The target is a tetratricopeptide repeat protein from Verrucomicrobiota.

Target sequence: MTEDELQNLIEDATADYALGETDSALAKLTRASSTAPQSFEAWHALAEVNFSIRQLDAALAAGDRAHALRPTDLFINTTLSRIWMERGDKARAEHYGAQAKIQSWKEQLQNPPEPDARASI

Starting nanobody, numbered sequentially along the chain: EVQLQASGGGLVQAGGSLRLSCAASGRTSRILAMAWFRQAPGKEREFVTAIFPRSGVTSYTDSVKGRFTISRDNAKNTVYLEMNSLKPEDTAVYYCATMTRPRLTLWKSAEGYNYWGQGTQVTVSS

The predicted pose of the binder on its target:
């Protein structure tokens, strides 16, 4: 699968999700992650969609794969914290939450928040 | 890097119309979604509408459905927002934004968008 084909598949899955076509989005993201297993974006998106429909085991499996690719990514650590909280494992949820706070803290020291652009993300 | 320039804002009477545009420039290899957000004084930015360029899928917040239309000219990397039947409640700074990294569950949230325009003021008088 080329980089363009991978990007197209993830884009189409995003649109499916926005329409509420969750099964179609999952099918596309499953294909993207299986065909391009080094894609952080594919694994993270798959984790998020599975979490949104409360498929916590699938969300965690995909989330762990994304985390292995980018262990310090703010958003994957936030996603994993939320998954573990829903599974009732408070210790693991706090572990990933702390990692996300550390990364957020590092980013604020490098790029202090703008006074009037609070919604910049 | 993507640079976004929003324009077309102004002062109009209630019931009037405006057309906003958002031109994207710079180094953009893939844009997954383009959206308009707005921010009224003292409020947080809120989602208005998005378009997913490849599929042509559009989505609108309920308060603008039937009055606003988002469209895109792929050849020009430009998004348009046609605003009709404007109300004083539509008064805000309107921001265009692009998602170039997949944040699927955040497509209605400002967090999901990684490049932002400066904004253009829309003021609707009664």
């Amino acid at each position: 699968m080329t980089e363009d084909e991978l990007q197209n598949l993830i884009e189409d899955a995003t649109a499916d999700y926005a329409l509420g076509e969750t099964d179609s989005a999952l099918a596309k993201l499953t294909r993207a992650s299986s065909t391009a297993p080094q894609s952080f974006e594919a694994w993270h998106a798959l984790a998020e969609v599975n979490f949104s429909i409360r498929q916590l085991d699938a969300a965690l499996a995909a989330g762990d794969r994304a985390h292995a690719l980018r262990p310090t990514d703010l958003f994957i650590n936030t996603t994993l914290s939320r998954i573990w909280m829903e599974r009732g494992d408070k210790a693991r949820a706090e572990h990933y939450g702390a990692q996300a706070k550390i990364q957020s803290w590092k980013e604020q020291l490098q790029n202090p928040p703008e006074p009037d652009a609070r919604a910049s993300i | 890097e993507v640079q976004l320039q929003a324009s077309g804002g102004g002062l109009v009477q209630a019931g009037g119309s405006l057309r906003l545009s958002c031109a994207a420039s710079g180094r953009t290899s893939r844009i997954l979604a383009m959206a308009w957000f707005r921010q009224a004084p003292g409020k947080e930015r809120e989602f208005v509408t998005a378009i997913f360029p490849r599929s042509g899928v559009t989505s609108y917040t309920d308060s603008v459905k039937g009055r606003f239309t988002i469209s895109r000219d792929n050849a020009k990397n430009t998004v348009y927002l046609e605003m009709n039947s404007l109300k004083p409640e539509d008064t805000a700074v309107y921001y265009c934004a692009t998602m170039t990294r997949p944040r699927l569950t955040l497509w209605k949230s400002a967090e999901g968008y990684n490049y932002w325009g400066q904004g253009t003021q829309v003021t609707v008088s009664s």

All structures and changes in binding described here are computed predictions, not measurements.

The first trial changes the binder's Ile31 to Leu in CDR1 and Tyr113 to Phe in CDR3. The original residues only graze the target's Glu11 and Ile121, respectively. Predicted binding is essentially unchanged, so the starting design remains the baseline, the design to beat. Leu31 still grazes Glu11, and Phe113 finds no consistent partner.

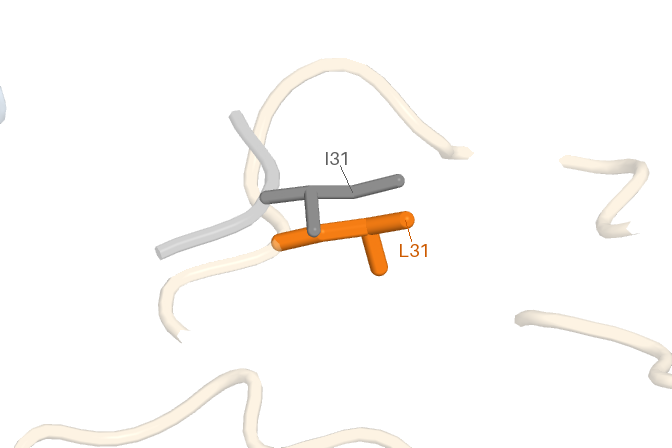
Ile31 to Leu, with no target residue near enough to draw; close-ups show old side chains in gray, new ones in orange and target residues in blue. Here and below, any dashes link polar atoms that lie close in one sampled model; the text follows the consensus of the predictions, so the two can differ.

Next come Phe52 to Gly in CDR2 and Leu104 to Val in CDR3. Phe52 rests on the target's Thr14, Ala15 and Ala18, while Leu104 sits among its Ala13, Thr14, Tyr17, Ala45 and Val49. The variant is expected to be a weaker binder. It cannot be placed reliably on the target, perhaps because both mutations remove nonpolar bulk, though their effects cannot be separated.

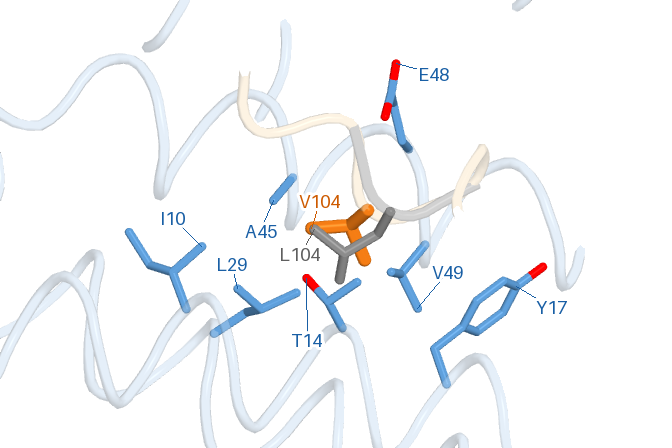
Leu104 to Val, with target residues including Thr14, Tyr17, Ala45 and Val49.

Glu111 to Gln alters a CDR3 residue that brushes the target's Ile121. The mutation is computed to be neutral. Gln111 brushes target Phe75 instead, and the charge at this peripheral position seems to matter little.

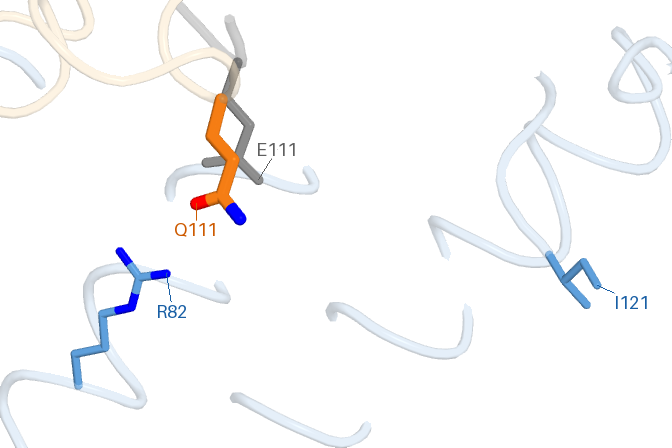
Glu111 to Gln, with target Arg82 and Ile121.

Tyr113 to Thr revisits the other residue that skims target Ile121. This is predicted to impair binding. Thr113 has no consistent target contact, but neither did the tolerated Phe, so direct contacts do not explain the result. An aromatic ring here may help support CDR3.

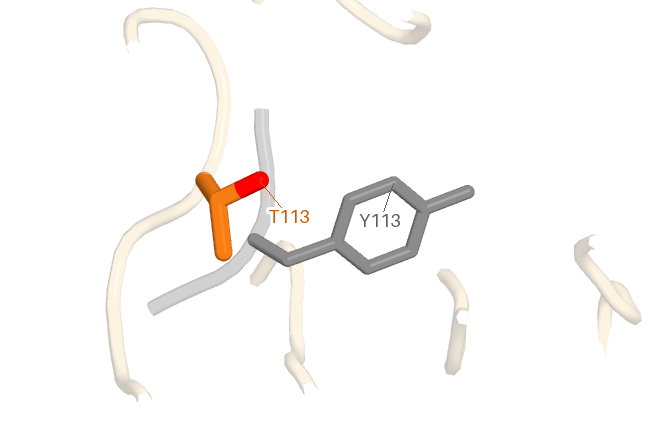
Tyr113 to Thr, with no target residue near enough to draw.

The following trial pairs Phe52 to His, at the contact with target Thr14, Ala15 and Ala18, with Glu111 to Val, near target Ile121. The combination is computed to be highly unfavorable. No reliable binding arrangement emerges. A polar ring may suit the alanine patch poorly, but Val111 could also contribute.

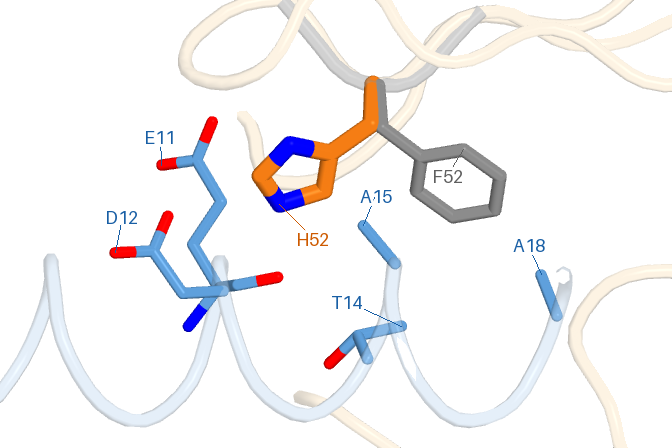
Phe52 to His, laid onto the earlier design's pose, with target residues including Thr14, Ala15 and Ala18.

Phe52 to Gln tests the ring's contact with that same patch on its own. The result is expected to be a weaker binder. Gln52 hydrogen-bonds to the target backbone at Thr14 and Ala15, but the nanobody moves, and its Val57 and Leu104 lose target Ala15 and Ala45, respectively. Polar bonds apparently cannot replace the ring's nonpolar fit.

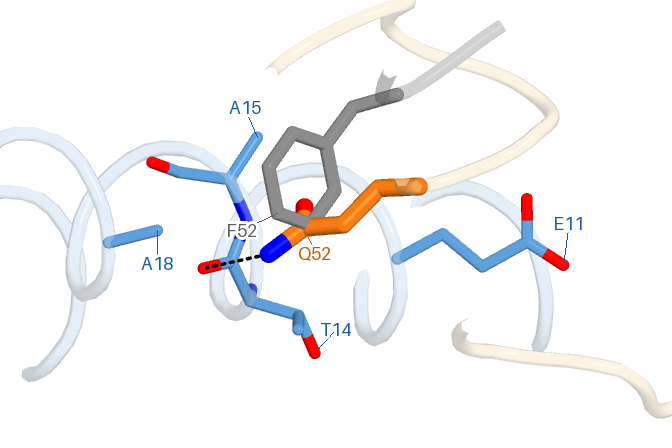
Phe52 to Gln, with target Glu11, Thr14, Ala15 and Ala18.

Val57 to Leu in CDR2 comes with Thr105 to Gln in CDR3. Val57 touches the target's Ala15 and Leu19, and Thr105 lies against its Tyr17 and Glu48. Together the mutations are predicted to impair binding. Leu57 keeps only Leu19, Gln105 hydrogen-bonds to the Glu48 backbone, and the repositioned binder loses the contact between its Trp107 and target Tyr17. Either longer side chain could be upsetting the fit.

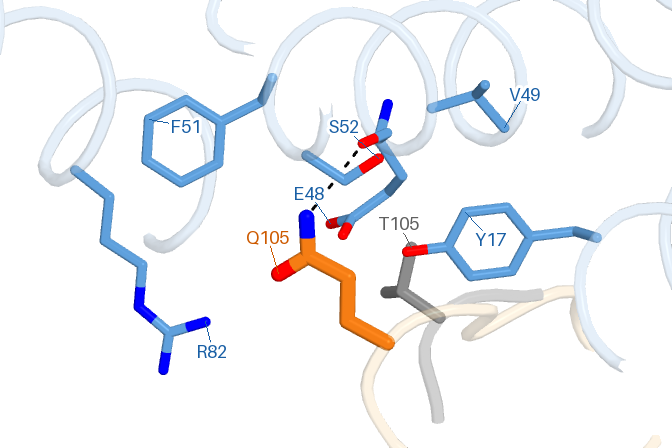
Thr105 to Gln, with target residues including Tyr17, Glu48 and Arg82.

Arg103 to Glu reverses the charge of a CDR3 residue that forms a salt bridge with target Glu48 and leans on target Phe75. Predicted binding stays about the same. Glu103 retains the Phe75 contact while placing a negative charge beside Glu48, which suggests that the salt bridge contributes little.

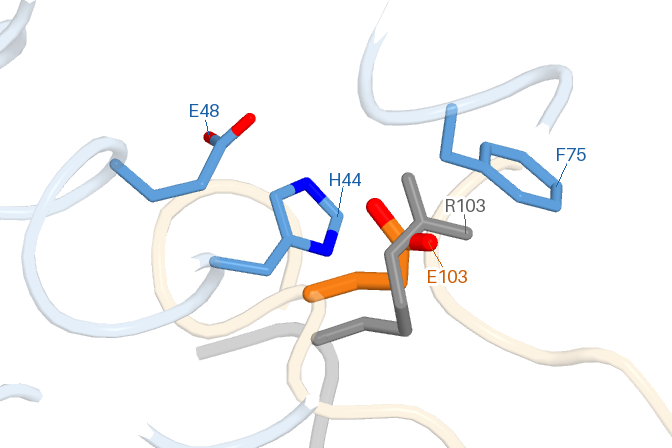
Arg103 to Glu, with target His44, Glu48 and Phe75.

Leu104 to Ile reshapes the side chain lodged among target Ala13, Thr14, Tyr17, Ala45 and Val49. It is computed to be favorable and becomes the baseline. Ile104 keeps those neighbors, reaches target Leu29 and adds a backbone hydrogen bond to target Glu48. Its different branching probably fits this largely nonpolar pocket between helices better.

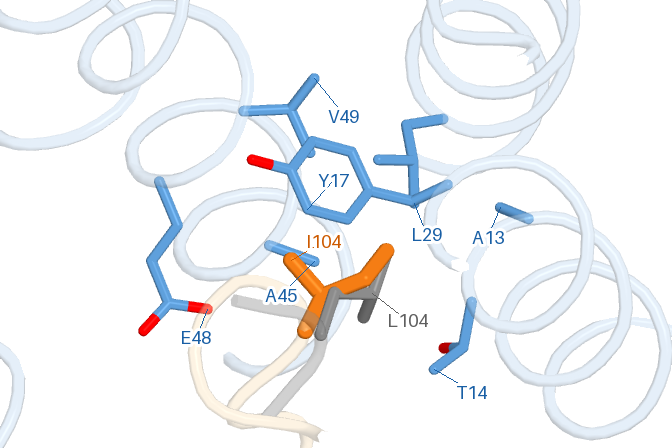
Leu104 to Ile, with target Ala13, Thr14, Tyr17, Leu29, Ala45, Glu48 and Val49.

The next mutations are Arg54 to Lys in CDR2 and Arg101 to Asn in CDR3. Arg54 touches target Asn8 and Glu11 and forms a salt bridge with Asp12. Arg101 pairs with target Asp73 and touches Phe75, but also lies near the target's positive Arg70. No appreciable change in binding is predicted, and the baseline stands. Lys54 holds only Glu11, and Asn101 has no lasting partner. A new salt bridge from binder Arg30 to target Glu3 may offset some of the losses.

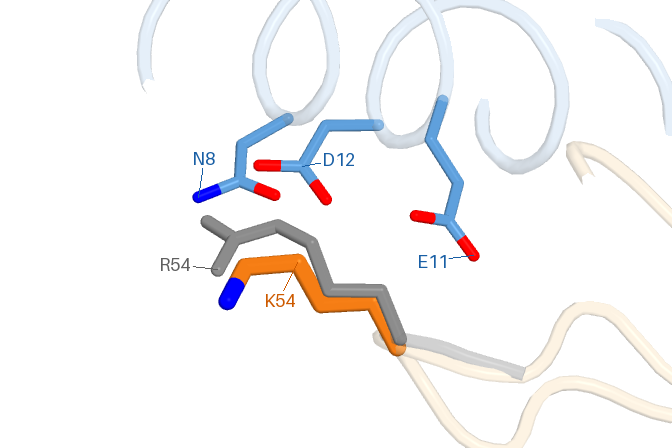
Arg54 to Lys, with target Asn8, Glu11 and Asp12.

Arg103 to Thr shortens the residue spanning target Glu48 and Phe75. This variant is expected to be a stronger binder and is carried forward. Thr103 still touches Phe75, and the binder's Thr105 gains a hydrogen bond to Glu48. A small, neutral residue may leave Glu48 freer to engage Thr105, without the repulsion that Glu103 would bring.

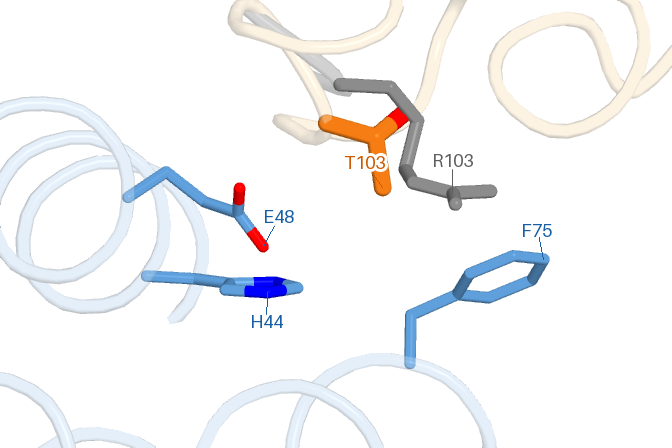
Arg103 to Thr, with target His44, Glu48 and Phe75.

Phe52 to Tyr adds a hydroxyl to the ring covering target Thr14, Ala15 and Ala18. It is predicted to impair binding severely. Tyr52 touches the same residues, while binder Arg30 loses a backbone hydrogen bond to target Gln7 and binder Leu32 loses target Ile10. These changes hardly explain so large an effect, although the site may have little tolerance for a polar group.

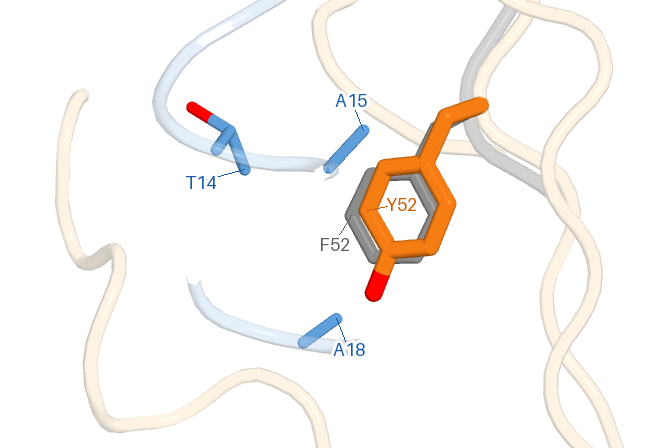
Phe52 to Tyr, with target Thr14, Ala15 and Ala18.

Arg101 to Gln and Ile104 to Tyr are tried together. In the current baseline, Arg101 touches target Phe75, and Ile104 touches target Thr14 and Val49. The pair is predicted to improve binding, and both mutations enter the baseline. Gln101 keeps Phe75 and hydrogen-bonds to target Asp73. Tyr104 hydrogen-bonds to Thr14 and, through a backbone bond, to target Glu48, while lying against Tyr17, Ala45 and Val49. The nanobody settles differently, bringing its Arg54 and Ser55 against target Ala15. A fuller pocket and new hydrogen bonds plausibly help, but neither mutation can be credited alone.

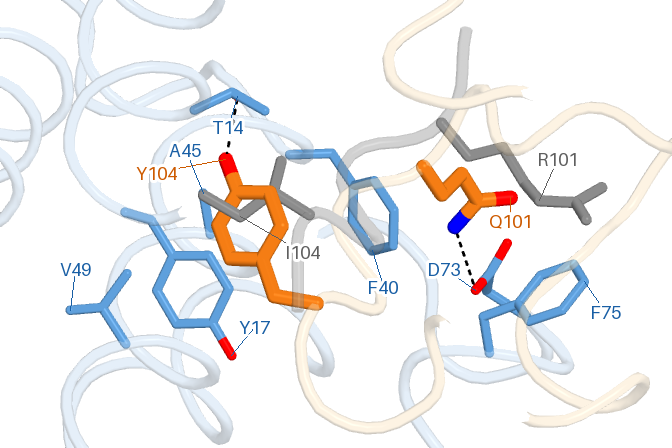
Ile104 to Tyr and Arg101 to Gln, with target residues including Thr14, Tyr17, Val49, Asp73 and Phe75.

Leu32 to Phe in CDR1 is combined with Thr105 to Asp. Leu32 touches target Thr14, while Thr105 now hydrogen-bonds to the target's Glu48 and Arg82 and nestles against its Phe51 and Ser52. The variant is expected to be a much weaker binder. Phe32 meets target Ile10, Glu11 and Glu41 instead. Asp105 forms a salt bridge with Arg82 but puts its negative charge next to Glu48. Losing the threonine's network is a plausible cause, though Phe32 may share the blame.

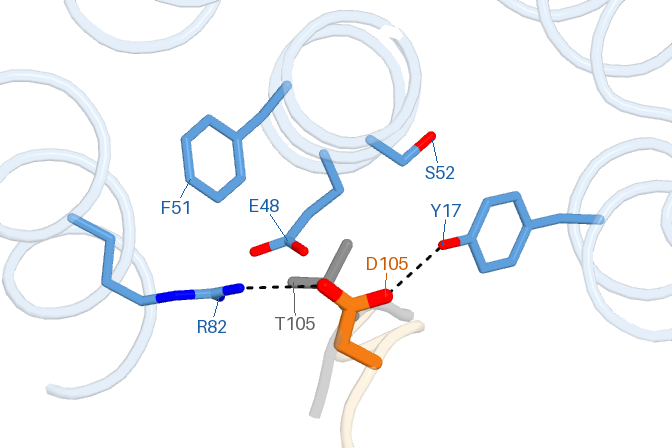
Thr105 to Asp, with target Tyr17, Glu48, Phe51, Ser52 and Arg82.

Thr105 to Tyr, made alone, replaces the hydrogen-bonding partner of target Glu48 and Arg82 with an aromatic residue. This is computed to be strongly unfavorable. Tyr105 hydrogen-bonds to target His44 and lies against Ala45 and Glu48, and the displaced binder loses the salt bridge from its Arg30 to target Glu41. The ring is probably too large for the threonine's niche.

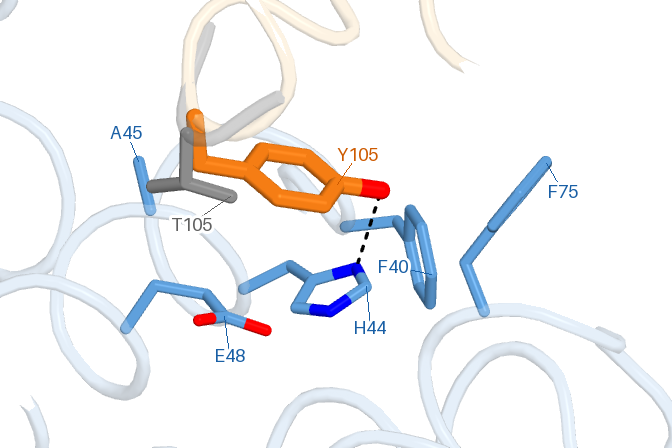
Thr105 to Tyr, with the old binder laid onto the new pose and target residues including His44, Ala45 and Glu48.

Tyr104 to Met and Thr105 to Trp alter both the residue filling the pocket by target Thr14, Tyr17 and Val49 and the one bonded to target Glu48 and Arg82. A large loss of binding is predicted. Met104 touches only target Glu11 and Thr14, while Trp105 lands on target His44, Ala45 and Glu48. The binder moves much as it did with Tyr105, which points to bulk at position 105, although Met104 is not tested separately.

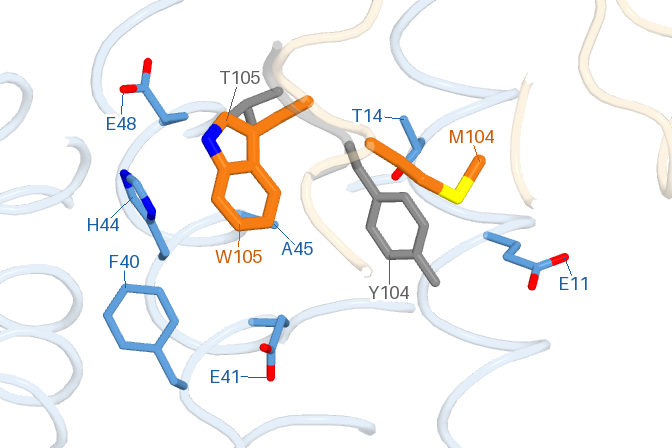
Thr105 to Trp and Tyr104 to Met, with the old binder laid onto the new pose and target residues including Thr14, His44 and Glu48.

Gly112 to Leu adds a side chain to a CDR3 position that just skims target Phe75. The mutation is computed to be highly unfavorable. The complex can no longer be modelled reliably, so no contacts explain the result. The loop may need glycine's small size or backbone freedom.

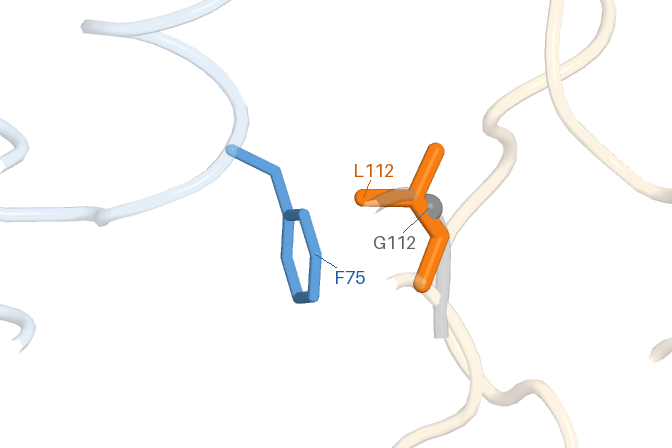
Gly112 to Leu, with target Phe75.

The best design carries Arg101 to Gln, Arg103 to Thr and Leu104 to Tyr. Its interface is modelled with confidence, and it is expected to be a much stronger binder than the starting nanobody.

Final sequence: EVQLQASGGGLVQAGGSLRLSCAASGRTSRILAMAWFRQAPGKEREFVTAIFPRSGVTSYTDSVKGRFTISRDNAKNTVYLEMNSLKPEDTAVYYCATMTQPTYTLWKSAEGYNYWGQGTQVTVSS

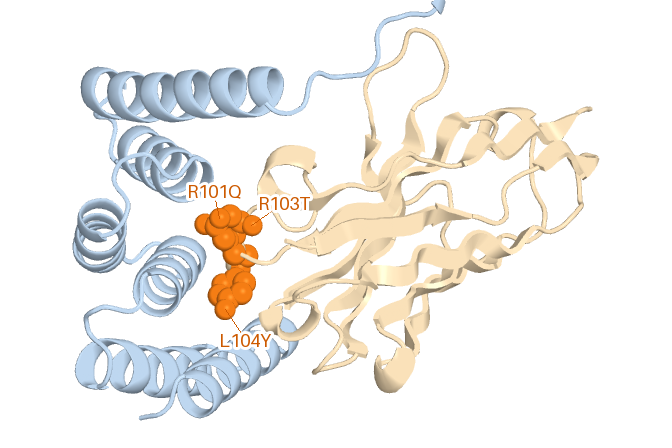
The final complex, with the target in pale blue, the binder in pale orange and side chains that differ from the start as orange spheres.

The predictions favor a binder that covers the target's Thr14 and Ala18 with Phe52 and fills the pocket lined by its Thr14, Tyr17, Ala45 and Val49 from position 104. There, Ile is preferred to Leu, and Tyr does better still when accompanied by Gln101. The small, hydroxyl-bearing Thr105 suits target Glu48 and Arg82, while neutral Gln101 and Thr103 suit the area around target Phe75. The binder's Arg30 and Arg54 meet acidic target residues, but salt bridges appear less decisive than close fit. The predictions argue against polar replacements for Phe52, large or acidic residues at 105, Leu in place of Gly112 and loss of the aromatic ring at 113.